Substitutions in a nanobody against a Winkia DUF3168 protein

Target, a DUF3168 domain-containing protein from Winkia: MRPGGTAKDLQETLARLLADAAVAEYAEQYDQLSLPPVFFNRFPPKPDTAILITVYDRLPVRNPNLEGCRVWKVQARCRARVSAAPLAEAVEDALVGDQKAPNIAHVSEPTRLPLGPDQTGRDELSLNFTIVTNH

Starting nanobody, numbered sequentially rather than by an antibody scheme: EVQLVESGGGLVQAGGSLRLFCAASGFTVSSYTMAWLRQAPGKRREWVALIYTSGIILYADSVKDRFTISRDNAKNTVSLQMNSLKPEDTAIYFCARFPSRDDRLWGQGTQVTVSS

In silico complex, binder last:
């Protein structure tokens, strides 16, 4: 087995962490929108308020203290019509820290990047995390 | 024993205001994500206002700047102040608790009707 799981495994684990914290909801298909939904790959046109999780890099492990781990670069893009900042703050509060899930050792404090409005005027804000997984 | 009871619904003219109340028993409202949702005839149920355990508040775009969610931890209640009401706001309004999917709790709802 590969140490640290796959990028898809990590994306799903983070989505479930947000759902378990009641910050968002996560499903394969969304019938109703009781909480802001989580998507992977790309945002759909609706709803306006949503979170997009992307694993965009896996760093080589060169630190012997991290043997058997994977180090990932992960983006949570938060979207809302007027301001994404409240949603981004809630996402950060839910994800940051140690031992957030059995195979997630650490989620860093993120770099926060305002992305400005999209083509329909919705605000987007990126939270860029470094995440350490183990097995 | 865990219960949510909504009140304050009614008929109001467009441009008017209404305040909804949600009384919780059997749990502490500050320990859960609390939300107001609404369902208009023939439409999906949708969240309109959320307050997270941290106190962070989120509004649906359709109600932003018109609705205000608040939490009174001493009275163990959540309320929704609705201003500048429009006929499109006509719906059954639900108070809900979100800890996990299996532990989700909803009230019976309170009808809000906005006439033109």
């Amino acid at each position: 087995m590969r140490p640290g799981g796959t990028a898809k495994d990590l994306q799903e684990t983070l989505a479930r962490l947000l759902a378990d914290a009641a910050v968002a909801e996560y499903a394969e298909q969304y019938d109703q929108l009781s909480l802001p939904p989580v998507f992977f790959n790309r945002f759909p046109p609706k709803p306006d308020t949503a979170i997009l999780i992307t694993v965009y890099d896996r760093l080589p492990v060169r630190n012997p203290n991290l043997e058997g781990c994977r180090v990932w670069k992960v983006q949570a893009r938060c979207r809302a019509r007027v301001s994404a900042a409240p949603l981004a703050e809630a996402v950060e509060d839910a994800l940051v820290g140690d031992q957030k899930a059995p195979n997630i050792a650490h989620v860093s404090e993120p770099t926060r990047l305002p992305l400005g409005p999209d083509q329909t005027g919705r605000d987007e804000l990126s939270l860029n995390f470094t995440i350490v997984t183990n097995h | 024993e865990v219960q949510l009871v909504e009140s304050g619904g009614g008929l109001v003219q467009a441009g008017g205001s209404l305040r909804l109340f949600c009384a919780a028993s059997g749990f502490t409202v500050s320990s859960y994500t609390m939300a107001w949702l609404r369902q208009a005839p023939g439409k999906r149920r949708e969240w309109v206002a959320l307050i997270y355990t941290s106190g962070i508040i989120l509004y649906a775009d359709s109600v932003k700047d018109r609705f205000t969610i608040s939490r009174d931890n001493a009275k163990n209640t959540v309320s929704l102040q609705m201003n500048s009401l429009k006929p499109e706001d006509t719906a059954i309004y639900f108070c809900a608790r979100f800890p996990s999917r299996d532990d989700r709790l909803w009230g019976q709802g309170t009808q809000v009707t906005v006439s033109s």

All structures and binding outcomes here come from computer prediction, and none has been measured.

The first mutant combines I56G and R104L. The binder's Ile56, in CDR2, rests against target Pro86, Glu89 and Ala90, and its Arg104, in CDR3, hydrogen bonds to target Ser34. Does this pair make the nanobody a weaker binder?

Prediction: Yes, far weaker, with no reliable placement on the target. Packing and a hydrogen bond are removed together, so neither substitution can be singled out. The starting sequence remains the working design.

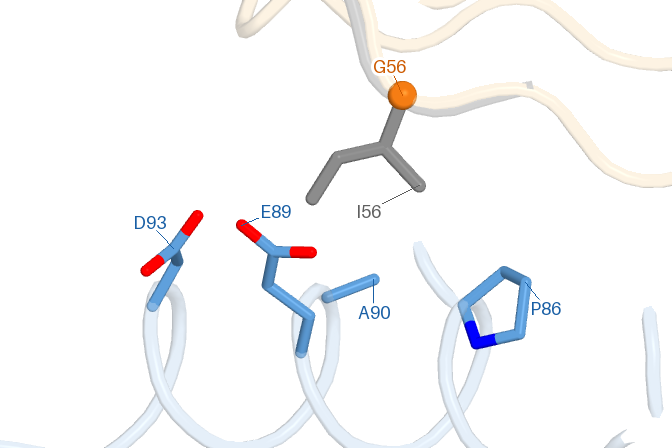
I56G near target Pro86, Glu89, Ala90 and Asp93, with the mutant overlaid on the earlier pose, the old side chain gray, the new residue orange and target residues blue. Throughout, dashed lines are the polar contacts of just the one model drawn; some don't hold up in repeat predictions, and the text doesn't count them.

The binder's Phe98, in CDR3, lies against Ser34 and Leu35 in a target loop. Would F98K help or hurt the interaction?

Prediction: Hurt, so Phe98 stays. Lysine touches both residues and adds a hydrogen bond to Ser34, while binder Arg44 gains a salt bridge to target Asp31. A flexible, charged chain is probably a poor substitute for an aromatic ring beside Leu35.

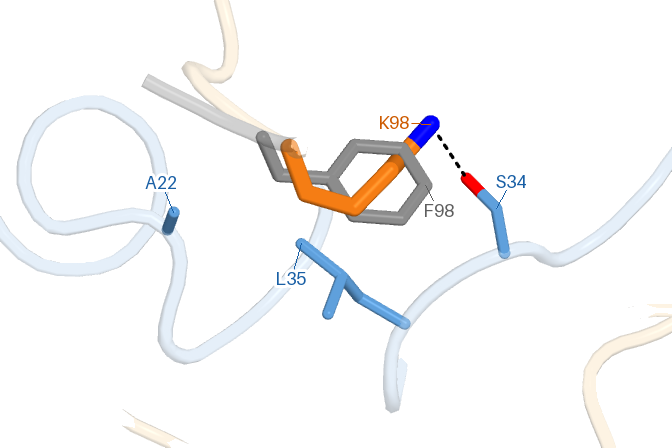
F98K with target Ala22, Ser34 and Leu35.

In CDR1, binder Thr33 hydrogen bonds to the backbone of target Ala22, while Arg101 in CDR3 has no lasting contact. Can you tell whether T33I with R101G improves or worsens binding?

Prediction: Worsens it greatly, leaving no dependable pose, and both are dropped. Isoleucine lacks the hydroxyl for that bond, though glycine may also loosen CDR3.

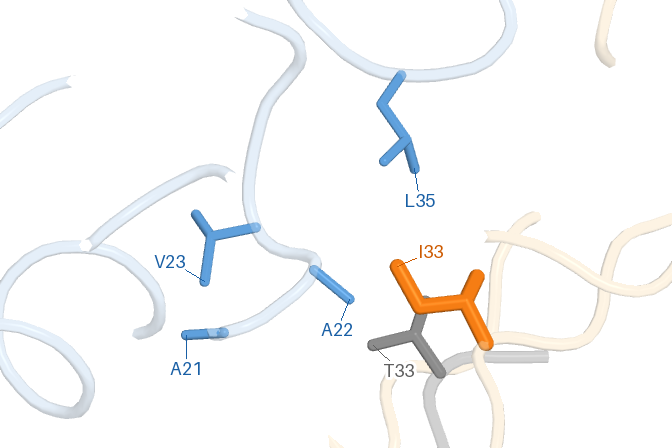
T33I with target Ala21, Ala22, Val23 and Leu35.

Binder Tyr52, in CDR2, hydrogen bonds to the target's Val23 backbone and contacts Val23 and Ala90. Nearby Leu58 meets target Pro86 and Leu87. Does Y52F with L58I weaken binding?

Prediction: Yes, severely. The binding position becomes uncertain, and neither is kept. Both look conservative, but one deletes a bonding hydroxyl and the other moves a branch point, which could spoil the fit.

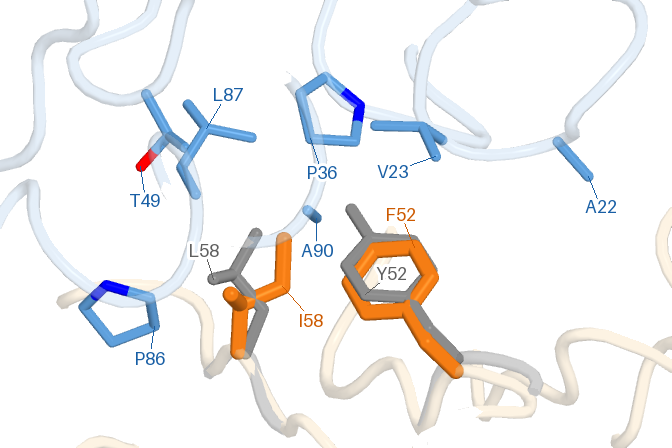
Y52F and L58I overlaid on the earlier pose, with target Ala22, Val23, Pro36, Thr49, Pro86, Leu87 and Ala90.

Binder Ile57, in CDR2, only grazes target Pro86, and Pro99, in CDR3, grazes target Asp20 and Ala22. Do I57Y and P99I make this a weaker binder?

Prediction: Yes, weaker, and the working design stands. Both new residues remain marginal. Binder Ile56 loses target Ala90, but binder Arg44 and Arg104 gain salt bridges and Arg101 reaches target Ala19, so the contacts do not readily explain the decline.

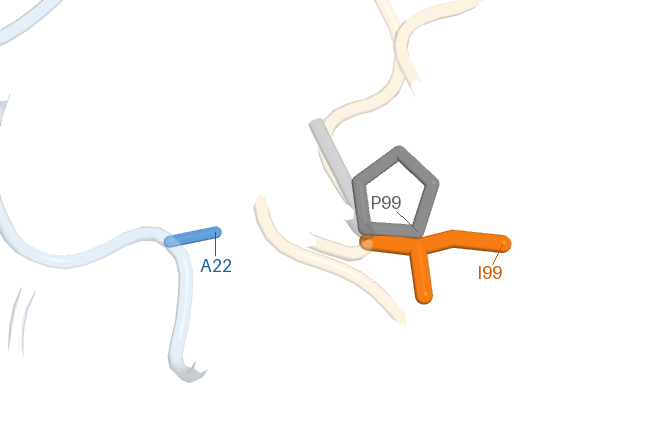
P99I with target Ala22.

The next mutant changes CDR3, where Pro99 skims the target and Ser100 and Arg101 make no consistent contact. Would P99G, S100F and R101K help or hurt?

Prediction: Help, by a large margin, and this becomes the working design. Gly99 stays peripheral, but Phe100 and Lys101 both pack against target Asp20, with Lys101 adding a backbone-to-backbone hydrogen bond. Binder Arg44 and Arg104 form salt bridges to target Asp31 and Glu25. Glycine may let the loop settle against Asp20, although the credit belongs to all three together.

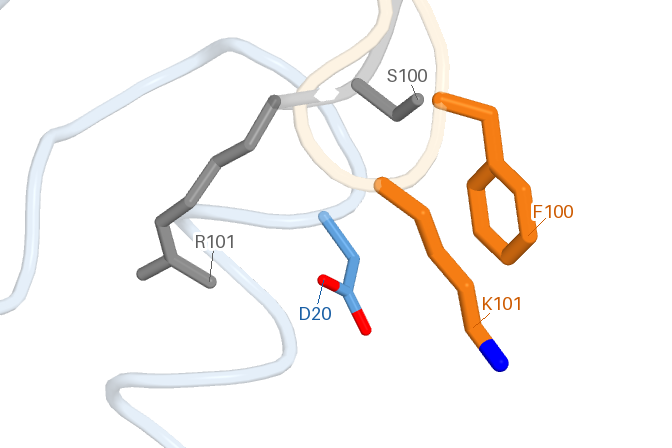
R101K and S100F with target Asp20, the old binder overlaid on the new pose.

Binder Leu50, in CDR2, sits against target Leu35 and Pro36. Does L50W improve or worsen binding?

Prediction: Worsens it sharply, with no trustworthy pose, so leucine stays. Tryptophan is hydrophobic too, but probably too large for this space.

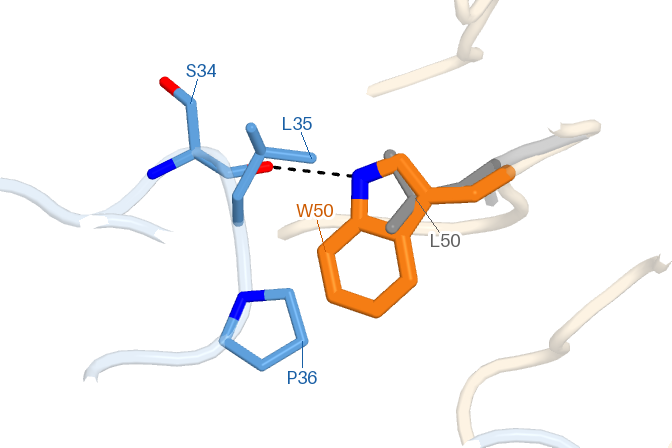
L50W with target Ser34, Leu35 and Pro36.

Binder Ser54, in CDR2, brushes target Asp93. Gly99 brushes target Asp20 and Ala22, and Lys101 holds the backbone bond to Asp20. Do S54K, G99V and K101Y weaken binding?

Prediction: Yes, greatly. No convincing complex forms, and all are discarded. Valine might restrict the CDR3 backbone, but the other substitutions could equally be responsible.

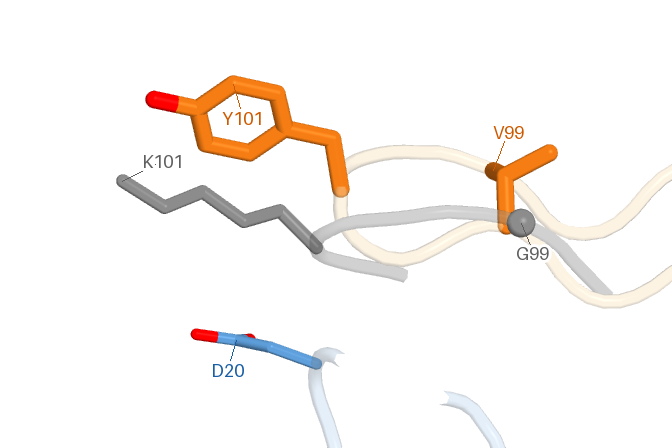
K101Y and G99V with target Asp20.

Binder Thr33 bonds to target Ala22, Phe98 covers target Ser34 and Leu35, and Phe100 leans on target Asp20. Do T33S, F98I and F100N make this a weaker binder?

Prediction: Yes, much weaker, with no settled pose, and none is retained. Serine keeps a hydroxyl, so losing two aromatic rings is a plausible cause, though not an isolated one.

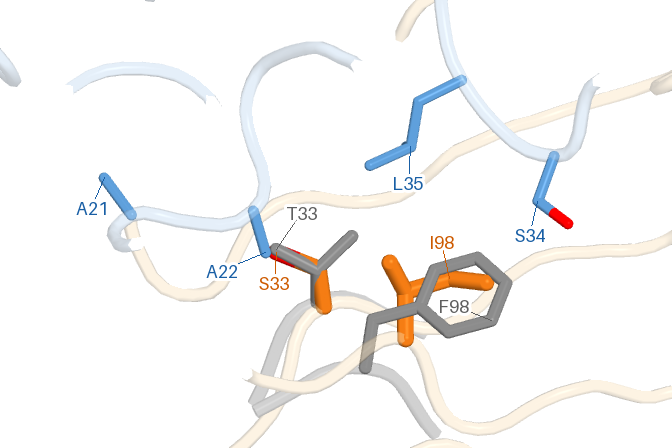
F98I and T33S with target Ala21, Ala22, Ser34 and Leu35.

Binder Ile56 still lies against Pro86, Glu89 and Ala90 on a target helix. Would I56G alone help or hurt?

Prediction: Help, and it joins the working design. Gly56 hardly reaches Pro86, but binder Tyr52 gains target Leu87, Trp47 gains target Leu33, and Asp61 forms a salt bridge with target Arg81. Binder Leu50 loses target Leu35, and Arg104 loses its Glu25 bridge. Removing bulk may let the nanobody seat better. This casts suspicion on R104L in the first mutant, although CDR3 has since changed.

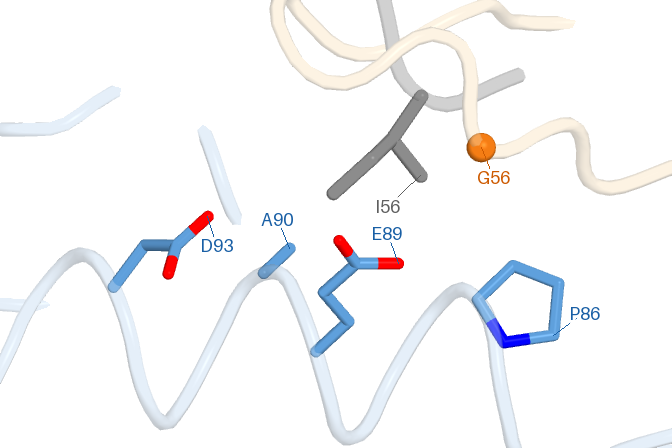
I56G with target Pro86, Glu89, Ala90 and Asp93.

Binder Ser54 is just within reach of target Glu89 and Asp93, and Phe98 contacts target Ser34 and Leu35. Can you tell whether S54T with F98Y improves or worsens binding?

Prediction: Improves it, and both are carried forward. Thr54 packs against both acidic residues, while Tyr98 keeps the ring's contacts and hydrogen bonds to the Ser34 backbone. Binder Leu50 regains target Leu35, and Arg44 loses its salt bridge. Each substitution adds one small group to an existing shape, and either could account for the gain.

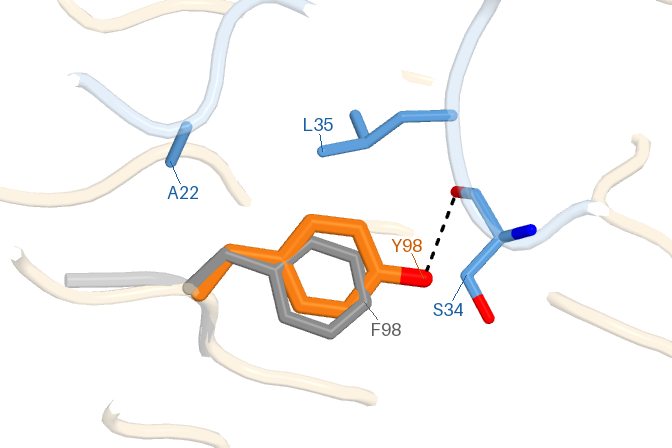
F98Y with target Ala22, Ser34 and Leu35.

Binder Lys101 touches target Asp20 and bonds to it backbone to backbone. Does K101R weaken binding?

Prediction: No, binding looks about the same, and lysine stays. Arginine preserves both contacts and adds a salt bridge to Asp20, perhaps too exposed to water to be worth much. Since arginine was the original residue, the earlier CDR3 gain probably owed more to positions 99 and 100.

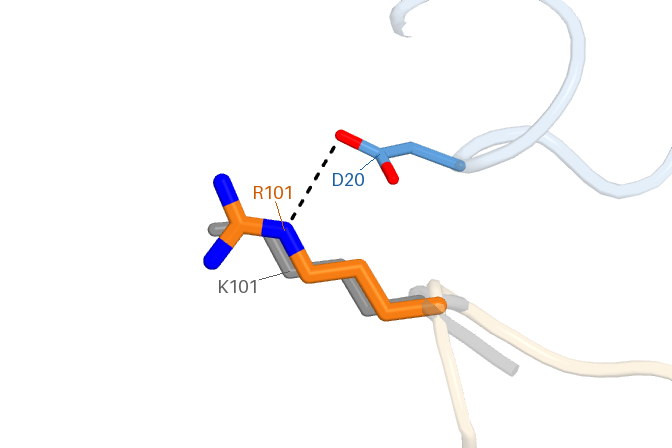
K101R with target Asp20.

Binder Leu50 contacts target Leu35 and Pro36, Tyr59 in CDR2 skims target Thr49, and Lys101 bonds to target Asp20. Do L50I, Y59H and K101Q make this a weaker binder?

Prediction: No, binding is essentially unchanged, as is the working design. Ile50 and Gln101 keep their predecessors' contacts, and His59 has no steady partner. Position 50 seems to accept a similarly sized aliphatic residue, and the backbone bond at 101 needs no positive charge.

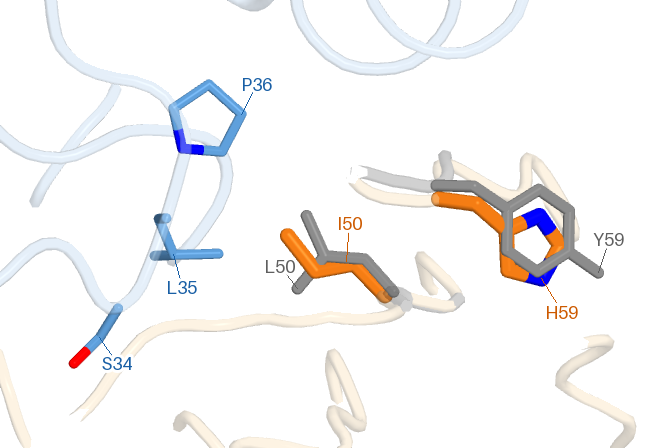
L50I and Y59H with target Ser34, Leu35 and Pro36.

Binder Thr33 hydrogen bonds to the target's Ala22 backbone, while Tyr59 lies at the fringe by target Thr49. Would T33P with Y59K help or hurt?

Prediction: Hurt badly, so both are set aside. Pro33 only brushes target Ala21 and Ala22, Lys59 remains marginal, and binder Arg44 recovers its salt bridge. The lost hydrogen bond, or proline's constraint on CDR1, is the likelier cause, though Y59K is not tested alone.

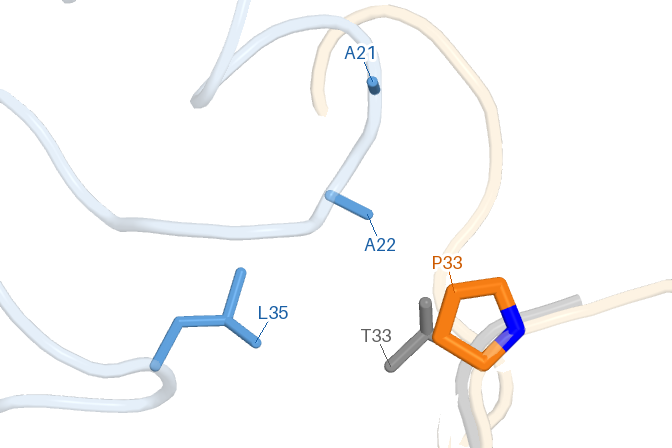
T33P with target Ala21, Ala22 and Leu35.

Binder Leu58 packs against target Leu87, and Gly99 lies lightly beside target Asp20 and Ala22. Does L58F with G99S improve or worsen binding?

Prediction: Worsens it greatly. The pose becomes unreliable, and neither is adopted. Phenylalanine may crowd the target helix, or serine may disfavor a loop shape that glycine allows.

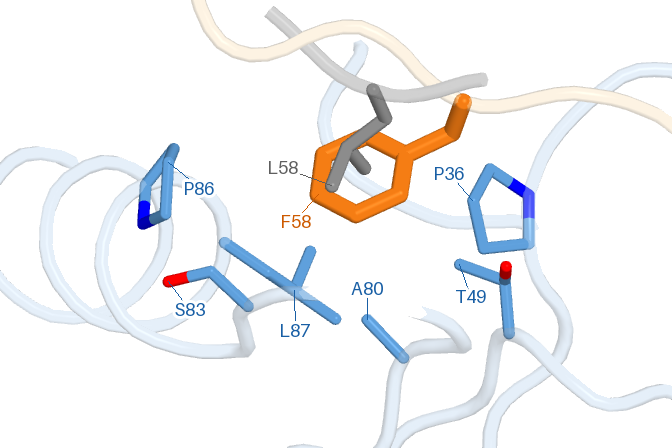
L58F with target Pro36, Thr49, Ala80, Ser83, Pro86 and Leu87.

Binder Thr54 rests on target Glu89 and Asp93, and Phe100 on target Asp20. Does T54S with F100S weaken binding?

Prediction: Yes, by a lot, and both are rejected. Each serine makes only glancing contact with the former partners. Earlier working designs tolerated Ser54, which suggests that losing Phe100 matters more.

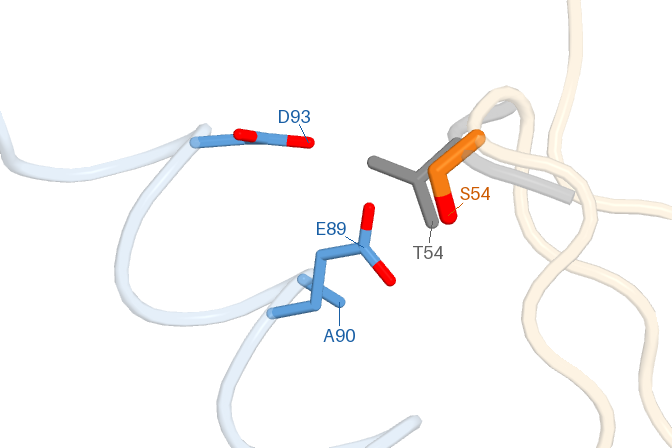
T54S with target Glu89, Ala90 and Asp93.

The best design overall carries S54T, I56G, F98Y, P99G, S100F and R101K. It has a confidently modelled interface and is predicted to bind far better than the start.

Final sequence: EVQLVESGGGLVQAGGSLRLFCAASGFTVSSYTMAWLRQAPGKRREWVALIYTTGGILYADSVKDRFTISRDNAKNTVSLQMNSLKPEDTAIYFCARYGFKDDRLWGQGTQVTVSS

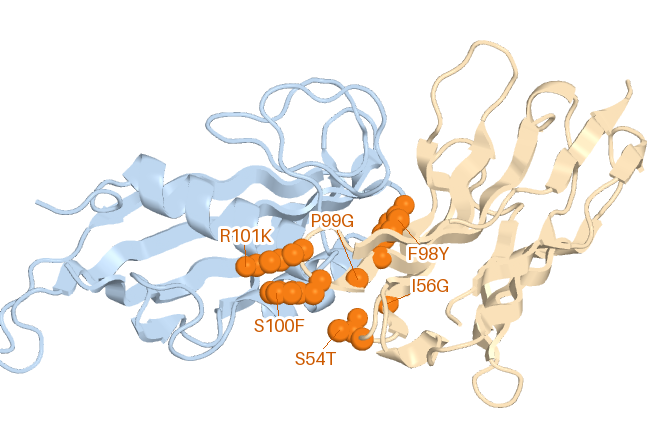
The final complex, with the target pale blue, the binder pale orange and side chains that differ from the start as orange spheres.

The predictions favor a binder that covers the target's Leu33 to Pro36 loop with framework Trp47, a medium aliphatic residue at 50 and an aromatic ring at 98. They favor keeping the hydrogen bonds from binder Thr33 and Tyr52 to the backbone of target Ala22 and Val23, and from Arg104 to target Ser34. Against the target's Pro86 to Asp93 helix, the preferred binder set is Thr54, Gly56 and Leu58. Beside target Asp20 it is Gly99 and Phe100, with lysine, arginine or glutamine at 101. Several of these preferences rest on combined substitutions.

The clearest things to avoid are tryptophan at 50 and lysine at 98. Removing the hydroxyls at 33 or 52, reshaping 58, replacing Gly99 or shrinking 100 also looks risky, and an extra salt bridge does not by itself promise better predicted binding.